A tryptophan, sitting beside a phenylalanine in a helical stretch, is the landmark of this site on a bacterial NUDIX hydrolase. The partner is an 86-residue helical minibinder. All structures and outcomes here are computed, with nothing measured at the bench.

Target: MARMSAGILLYRRRGTEVEVLLVHPGGPFWRNKDAGSWQIPKGLIEPGEEPSAAARREVEEELGIRLTGELHRLGQLKQAGGKLVEAFASEQQVDIEAIASNRFDLEWPPRSGKIGSFPEIDEARWFALSSALPSMLASQRPLLDRLADYLRSGDDSRSRLER

Starting binder: DEEEKENNKKVLKYLAKQLDMSEEAFEQLKADPNVNLTEETKKEIKEKLDIMSDALVKDGDELDEEDKQELFEISEEIWSLFDEAQ

Here is the predicted structure of the unmutated complex.
């Protein structure tokens, strides 16, 4: 059975610009790999768990924050290895300086006797929606267009209602 | 030991991320016309990825030091094969 993950493309408005929050993987393997390595925060869906609940739980745990906004479904992605990701959008101001990434201990290099402490994520960063594409993991890049479409539809609906 | 069990759960979570990123990197390299991956190397990478995938069904209580060493050695070997192919 394919493993399923859920994640959230967090965004905020800065004037006319929209920014999205992406994370860079921690640990020793991804040091010095920047392009194509940034992802939405996400994690595995547990048996019997709703995808939106999993997304909120995993993102709160991974970033050490509390999410208060509603989640809008952006749809499913297929990643390498036949993995499926349920993606959501949520508007949230996140102070990246206050993010408290969980740490783990690991003997590194393997069998070296040297124990290191590593964060689960290396960095969280706000990217302008207009320029995030080359930094994102290739399989997740469609999320940027889906977010843009969602925000455009919301703006159109608000204008029509206000008439 | 509760602290060790909690750390092992975080290690498993990290390994799941490592596997995810390694599989994405493998697909990118297979699609890159400038990268020369032999069928032997592709098979070797796939076998190592399968070992990592199988390990992720373990509970944190079942992950001992030898398991961690083996999995991270396998991860290092995969990335070495990626580097050699480029």
């Amino acid at each position: 059975m394919a493993r399923m993950s859920a994640g959230i493309l967090l965004y905020r408005r800065r004037g006319t610009e929209v920014e999205v929050l992406l994370v860079h993987p921690g640990g020793p393997f991804w040091r010095n790999k920047d392009a194509g390595s940034w992802q939405i925060p996400k994690g595995l869906i547990e048996p019997g768990e709703e995808p939106s609940a999993a997304a909120r739980r995993e993102v709160e745990e991974e970033l050490g924050i509390r999410l208060t906004g509603e989640l809008h479904r952006l749809g499913q992605l297929k990643q390498a290895g036949g993995k499926l990701v349920e993606a959501f959008a949520s508007e949230q101001q996140v102070d990246i300086e206050a993010i408290a990434s969980n740490r783990f201990d690991l003997e590194w290099p393997p069998r070296s006797g040297k124990i290191g402490s590593f964060p689960e994520i290396d960095e969280a960063r706000w990217f302008a929606l207009s320029s995030a594409l080359p930094s994102m993991l290739a399989s997740q890049r469609p999320l940027l267009d889906r977010l843009a479409d969602y925000l455009r539809s919301g703006d159109d609906s608000r204008s029509r209602l206000e008439r | 030991d509760e602290e060790e069990k909690e750390n092992n759960k975080k290690v498993l979570k990290y390994l799941a991320k490592q596997l995810d990123m390694s599989e994405e990197a493998f697909e990118q390299l297979k699609a890159d016309p400038n990268v020369n991956l032999t069928e032997e190397t592709k098979k070797e990478i796939k076998e190592k990825l399968d070992i990592m995938s199988d390990a992720l069904v373990k509970d944190g209580d079942e992950l001992d030091e030898e398991d961690k060493q083996e999995l991270f050695e396998i991860s290092e070997e995969i990335w070495s094969l990626f580097d050699e192919a480029q």

That aromatic pair is the target's Phe29 and Trp30. Binder helix 1 runs past it, from the target's Phe104 to its Ala80, while helix 3 reaches the target loop holding Trp108 and Arg111. Each mutant carries two replacements and is compared with the working design, the best so far. Replaced residues are always the binder's.

The first mutant combines Glu23 to Arg in helix 1 with Glu73 to Lys in helix 3. Glu23 lies against the target's Ala80 and pairs with its Lys83, while Glu73 pairs with its Arg111. Afterward, predicted affinity is about the same, so the working design stays. Arg23 covers target Ala80 and Gly81, and Lys73 only grazes target Trp108. Either the two salt bridges matter little or the added packing offsets their loss.

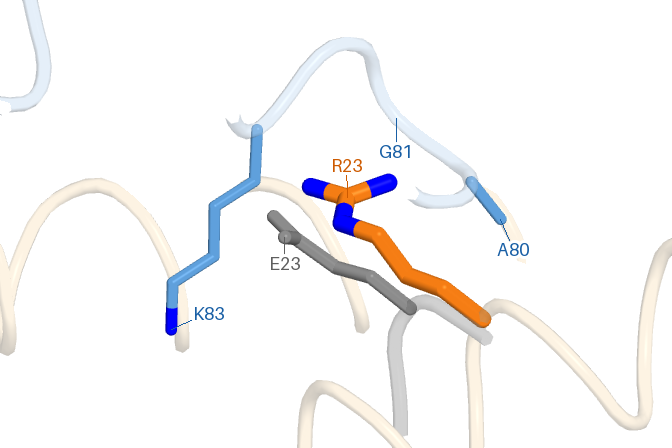
Glu23 to Arg near target Ala80, Gly81 and Lys83, with the old side chain gray, the new one orange and target residues blue. In every panel, a dashed line is a polar contact in that particular model; the discussion ignores those that don't recur across predictions.

Next come Gln18 to Glu and Phe82 to Leu. Gln18 rests on the target's Phe29, and Phe82 has no lasting target contact. The computed ranking falls below the working design. Glu18 adds a hydrogen bond to target Trp30, but the binder shifts and its Asn7 loses hold of target Asp105. A charge beside the aromatic pair may be unwelcome, or the smaller Leu82 may alter the binder's own packing.

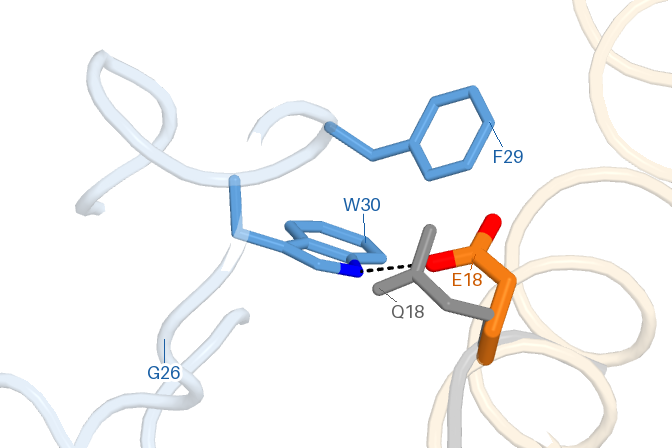
Gln18 to Glu beside target Gly26, Phe29 and Trp30.

Lys17 to Leu is paired with Glu24 to Lys. Lys17 forms a salt bridge with the target's Glu62, while Glu24 hydrogen-bonds to the target's Ala80 backbone and Ser139. In the model, this pair disfavors complex formation. Leu17 finds target Pro25, and Lys24 keeps only a contact with target Leu137. Lysine cannot accept hydrogen bonds as a carboxylate does, a plausible cost alongside the lost bridge.

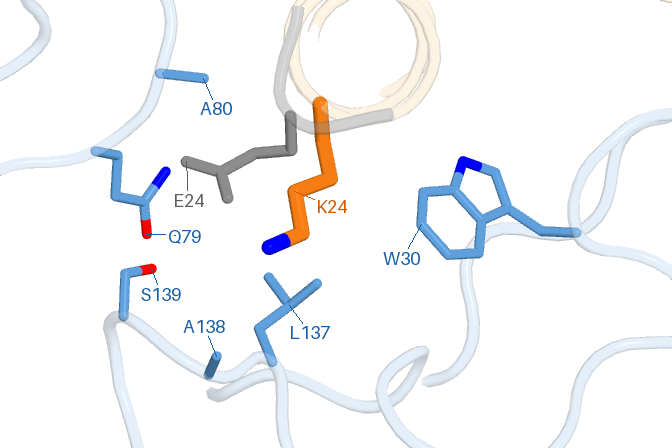
Glu24 to Lys among target Trp30, Gln79, Ala80, Leu137, Ala138 and Ser139.

Another mutant takes Glu23 to Ile and Val57 to Asp. Glu23 is the partner of target Lys83, and Val57, in helix 2, just brushes target Arg3. The predicted interaction benefits, and this becomes the working design. Ile23 lies across target Ala80 and Gly81, Asp57 makes no stable contact, and binder Tyr14 gains a hydrogen bond to the target's Gly26 backbone. Covering those small loop residues may be worth more than the salt bridge, though Asp57 could contribute.

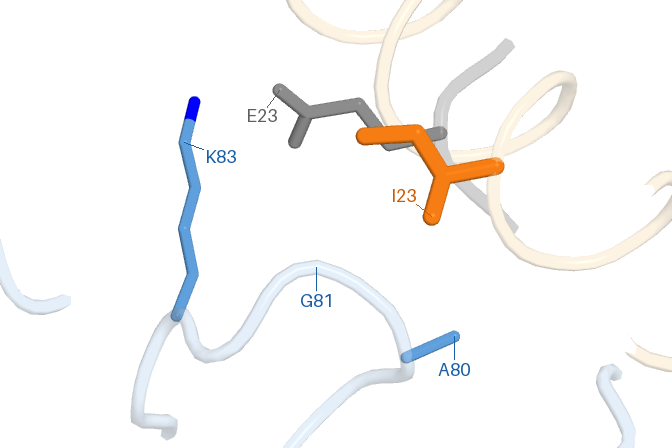
Glu23 to Ile beside target Ala80, Gly81 and Lys83.

Now Ile23 goes back to Glu, along with Glu70 to Asp in helix 3. Ile23 covers target Ala80 and Gly81, and Glu70 hardly reaches target Arg111. Modelled affinity is lower. Glu23 regains target Lys83 but leaves Gly81, and Asp70 pairs with Arg111. The extra salt bridges apparently do not repay the lost packing.

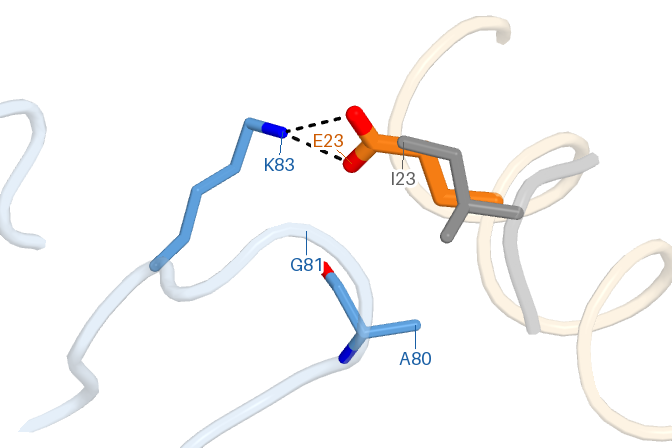
Ile23 to Glu near target Ala80, Gly81 and Lys83.

Ile23 to Glu is also tried with Ile51 to Phe, at a helix 2 position clear of the target. The prediction places this mutant below the working design. Phe51 makes no lasting contact either, and Glu23 again trades target Gly81 for Lys83. Two losses sharing this reversion point to isoleucine as the better fit.

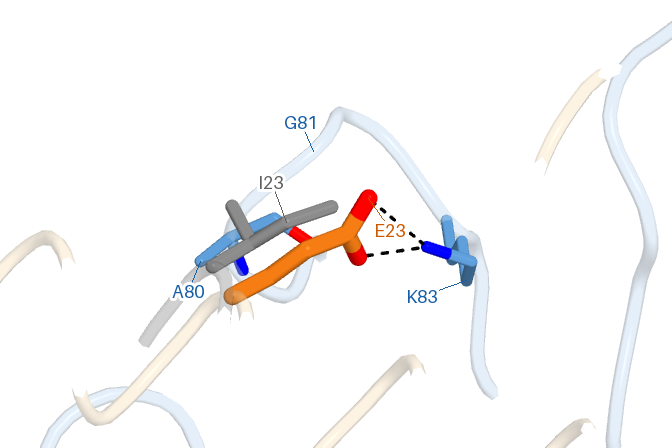
Ile23 to Glu, from the mutant with Phe51, beside target Ala80, Gly81 and Lys83.

Lys10 to Arg comes with Glu24 to Ala. Lys10 touches the target's Phe104 and hydrogen-bonds to its Arg103 backbone, while Glu24 binds target Ala80 and Ser139. The computed complex is less favorable. Arg10 spreads over target Asn102 and Phe104 and pairs with Glu120, but Ala24 touches only target Leu137. The missing hydrogen bonds at position 24 are the likelier cause.

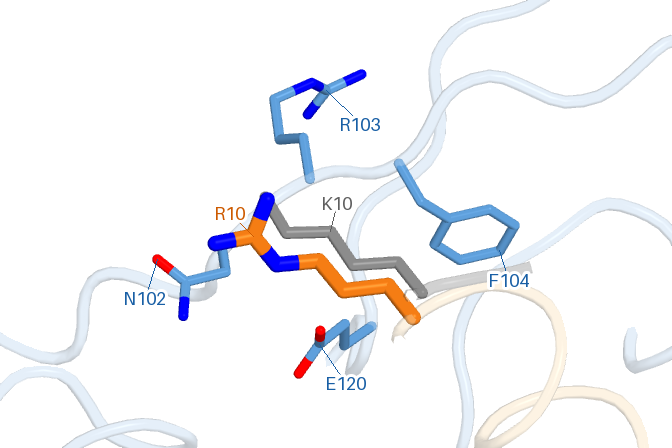
Lys10 to Arg among target Asn102, Arg103, Phe104 and Glu120.

Then there is Asn7 to Ser with Glu66 to Met. Asn7, early in helix 1, hydrogen-bonds to the target's Asp105 backbone, and Glu66, in helix 3, now pairs with target Arg111. The predicted interaction suffers badly. Ser7 seems too short to hold on, and neutral Met66 only grazes the arginine. Two polar anchors go at once, so their shares are unclear.

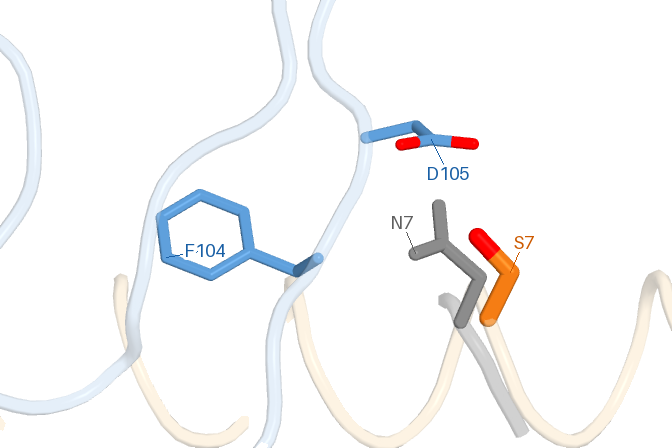
Asn7 to Ser near target Phe104 and Asp105.

Glu27 to Phe accompanies Glu66 to Leu. Glu27 in helix 1 scarcely touches target Ala80, while Glu66 holds target Arg111. Expected affinity is lower. Phe27 settles on target Ala80 and Gly81, but binder Ile23 loses Gly81 and Leu66 cannot form the salt bridge. The ring may simply take over surface that was already covered.

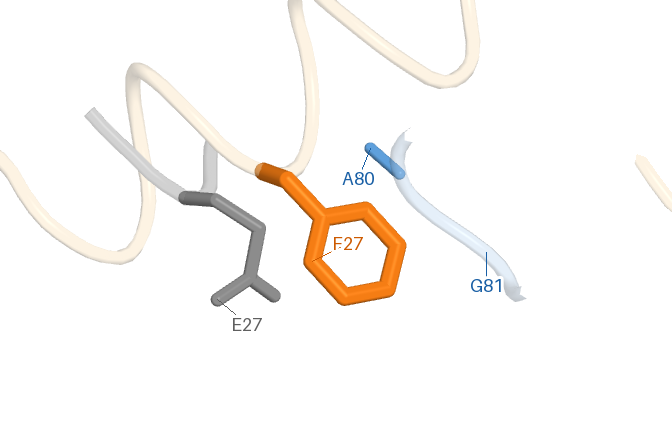
Glu27 to Phe beside target Ala80 and Gly81.

Lys10 to Arg is now combined with Ile51 to Phe. Lys10 contacts target Arg103 and Phe104, and Ile51 is off the interface. This mutant is computed to rank higher and becomes the working design. Arg10 gives up the backbone bond, but lies along target Asn102 and Phe104 and bridges to Glu120. Its broad guanidinium group probably helps, although an indirect effect of Phe51 is possible. The earlier losses with these replacements likely came from their partners.

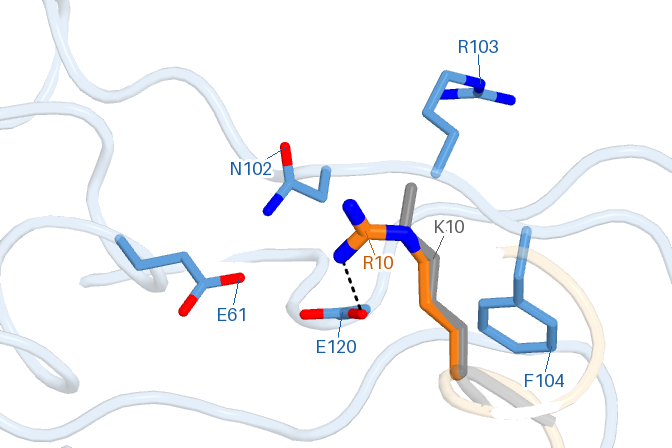
Lys10 to Arg with target Glu61, Asn102, Arg103, Phe104 and Glu120.

In helix 3, Glu73 to Lys joins Glu76 to Leu. Glu73 pairs with target Arg111, and Glu76 touches target Phe29, Trp108 and Pro110. Complex formation looks essentially unaffected in the model, and neither change is kept. Leu76 holds the same neighbors. Lys73 loses the bridge, but binder Glu70 picks up Arg111, which may compensate.

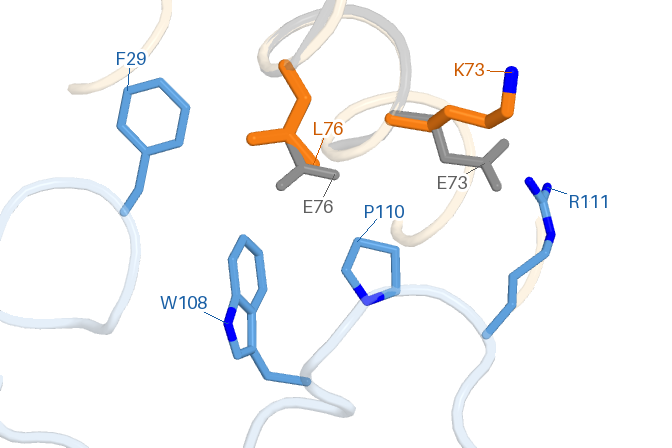
Glu76 to Leu and Glu73 to Lys near target Phe29, Trp108, Pro110 and Arg111.

Glu24 to Leu and Glu66 to Lys change the residues that bind target Ala80 and Ser139 on one side and Arg111 on the other. The modelled interaction suffers heavily. Leu24 touches target Trp30 and Leu137 without hydrogen bonds, Lys66 lets go of the target, and the binder moves. The two carboxylates may help fix its position.

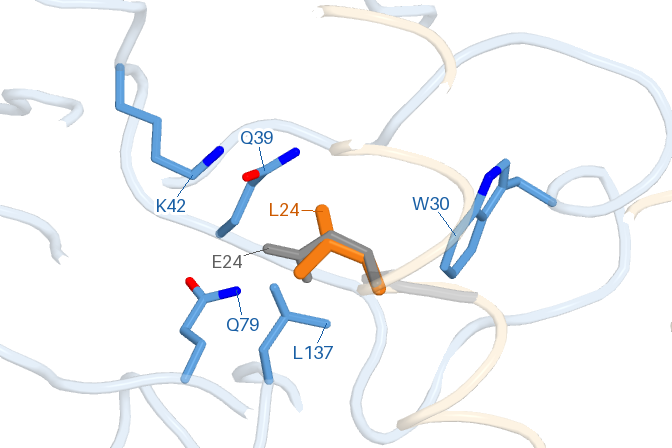
Glu24 to Leu near target Trp30, Gln39, Lys42, Gln79 and Leu137, with the old binder laid onto the new pose.

Gln18 to Asn is tested with Lys58 to Arg. Gln18 leans on target Phe29, and Lys58 in helix 2 has no regular target partner. Predicted affinity is higher, making this the working design. Asn18 touches both target Phe29 and Trp30 and hydrogen-bonds to the latter, while binder Tyr14 and Ser75 also reach Phe29. A short, neutral amide seems to let the helices nestle around the rings. Arg58 makes no contact, but its effect is not isolated.

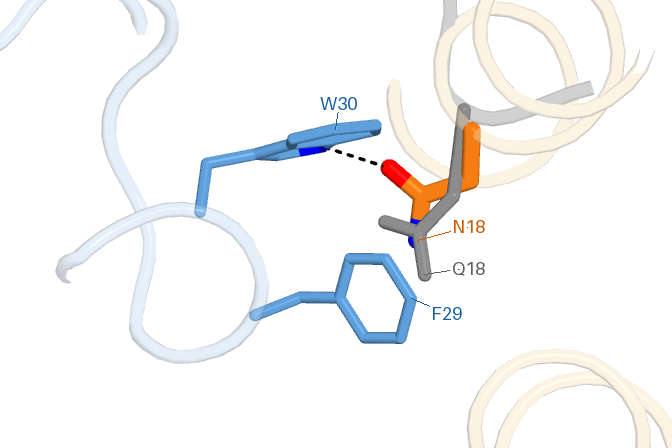
Gln18 to Asn against target Phe29 and Trp30.

Glu24 to Gln with Glu66 to Arg changes the partners of target Ala80, Ser139 and Arg111. The calculation puts this mutant far below the working design. Gln24, despite its similar shape, keeps only target Leu137, and Arg66 brings a like charge toward Arg111, hardly touching it. Size alone does not appear to substitute for a carboxylate.

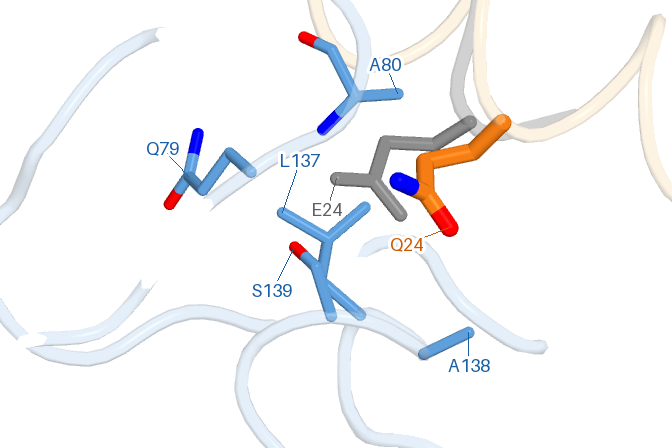
Glu24 to Gln among target Gln79, Ala80, Leu137, Ala138 and Ser139.

Asn18 to Asp goes with Glu66 to Met. Asn18 contacts the target's aromatic pair, and Glu66 its Arg111. The model strongly disfavors this complex. Asp18 loses target Phe29 and the hydrogen bond to Trp30, and Met66 forms no bridge. This fits a dislike of acid at position 18, though Met66 might explain much of the drop.

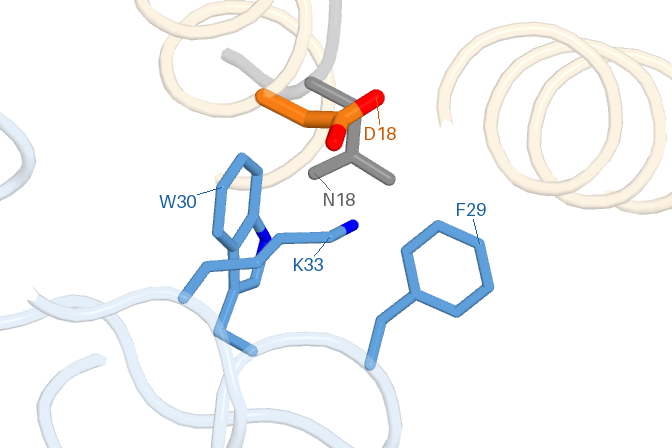
Asn18 to Asp near target Phe29, Trp30 and Lys33.

Glu24 to Pro is combined with Gln28 to Glu, both in helix 1. Glu24 binds target Ala80 and Ser139, and Gln28 rests on target Ala138. The predicted interaction suffers severely. Glu28 gains a salt bridge to target Arg141, but Pro24 loses the hydrogen bonds and may also strain the helix.

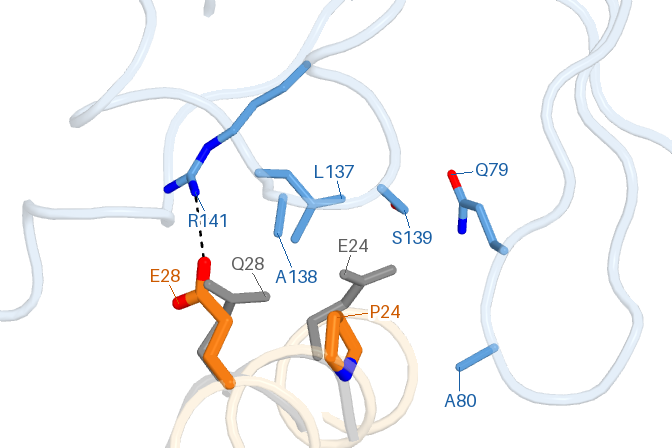
Glu24 to Pro and Gln28 to Glu near target Gln79, Ala80, Leu137, Ala138, Ser139 and Arg141.

The best design overall carries Arg10, Asn18, Ile23, Phe51, Asp57 and Arg58. It is predicted to bind far better than the start, with a confidently modelled interface.

Final binder: DEEEKENNKRVLKYLAKNLDMSIEAFEQLKADPNVNLTEETKKEIKEKLDFMSDALDRDGDELDEEDKQELFEISEEIWSLFDEAQ

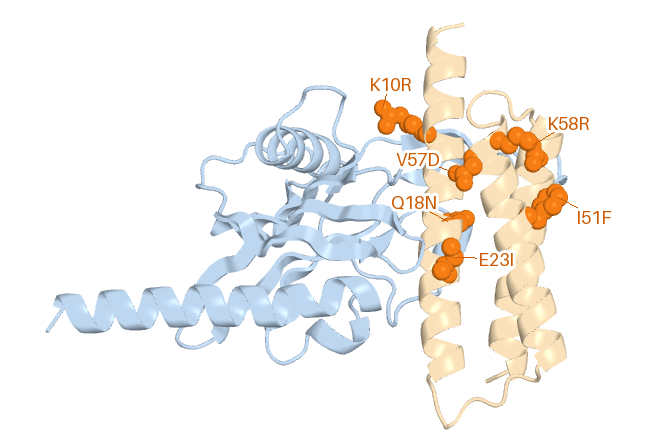
The whole final complex, with the target pale blue, the binder pale orange and side chains that differ from the start as orange spheres.

For this target, the predictions favor two glutamates on the binder: Glu24 for the target's Ala80 backbone and Ser139, and Glu66 for its Arg111. Every mutant replacing either ranks lower, though always with a second change present. They also favor arginine at 10 for target Phe104 and Glu120, a small neutral amide at 18 for the aromatic pair, and isoleucine at 23 over target Ala80 and Gly81.

Binder Asn7 is worth keeping for its bond to the target's Asp105 backbone. Binder Tyr14, Met21, Phe72 and Trp79 supply much of the modelled nonpolar contact, but are untested. Positions 73 and 76 look tolerant. The predictions argue against acids at 18 and 23, and against giving up the glutamates at 24 or 66 for extra hydrophobic contact or a salt bridge elsewhere.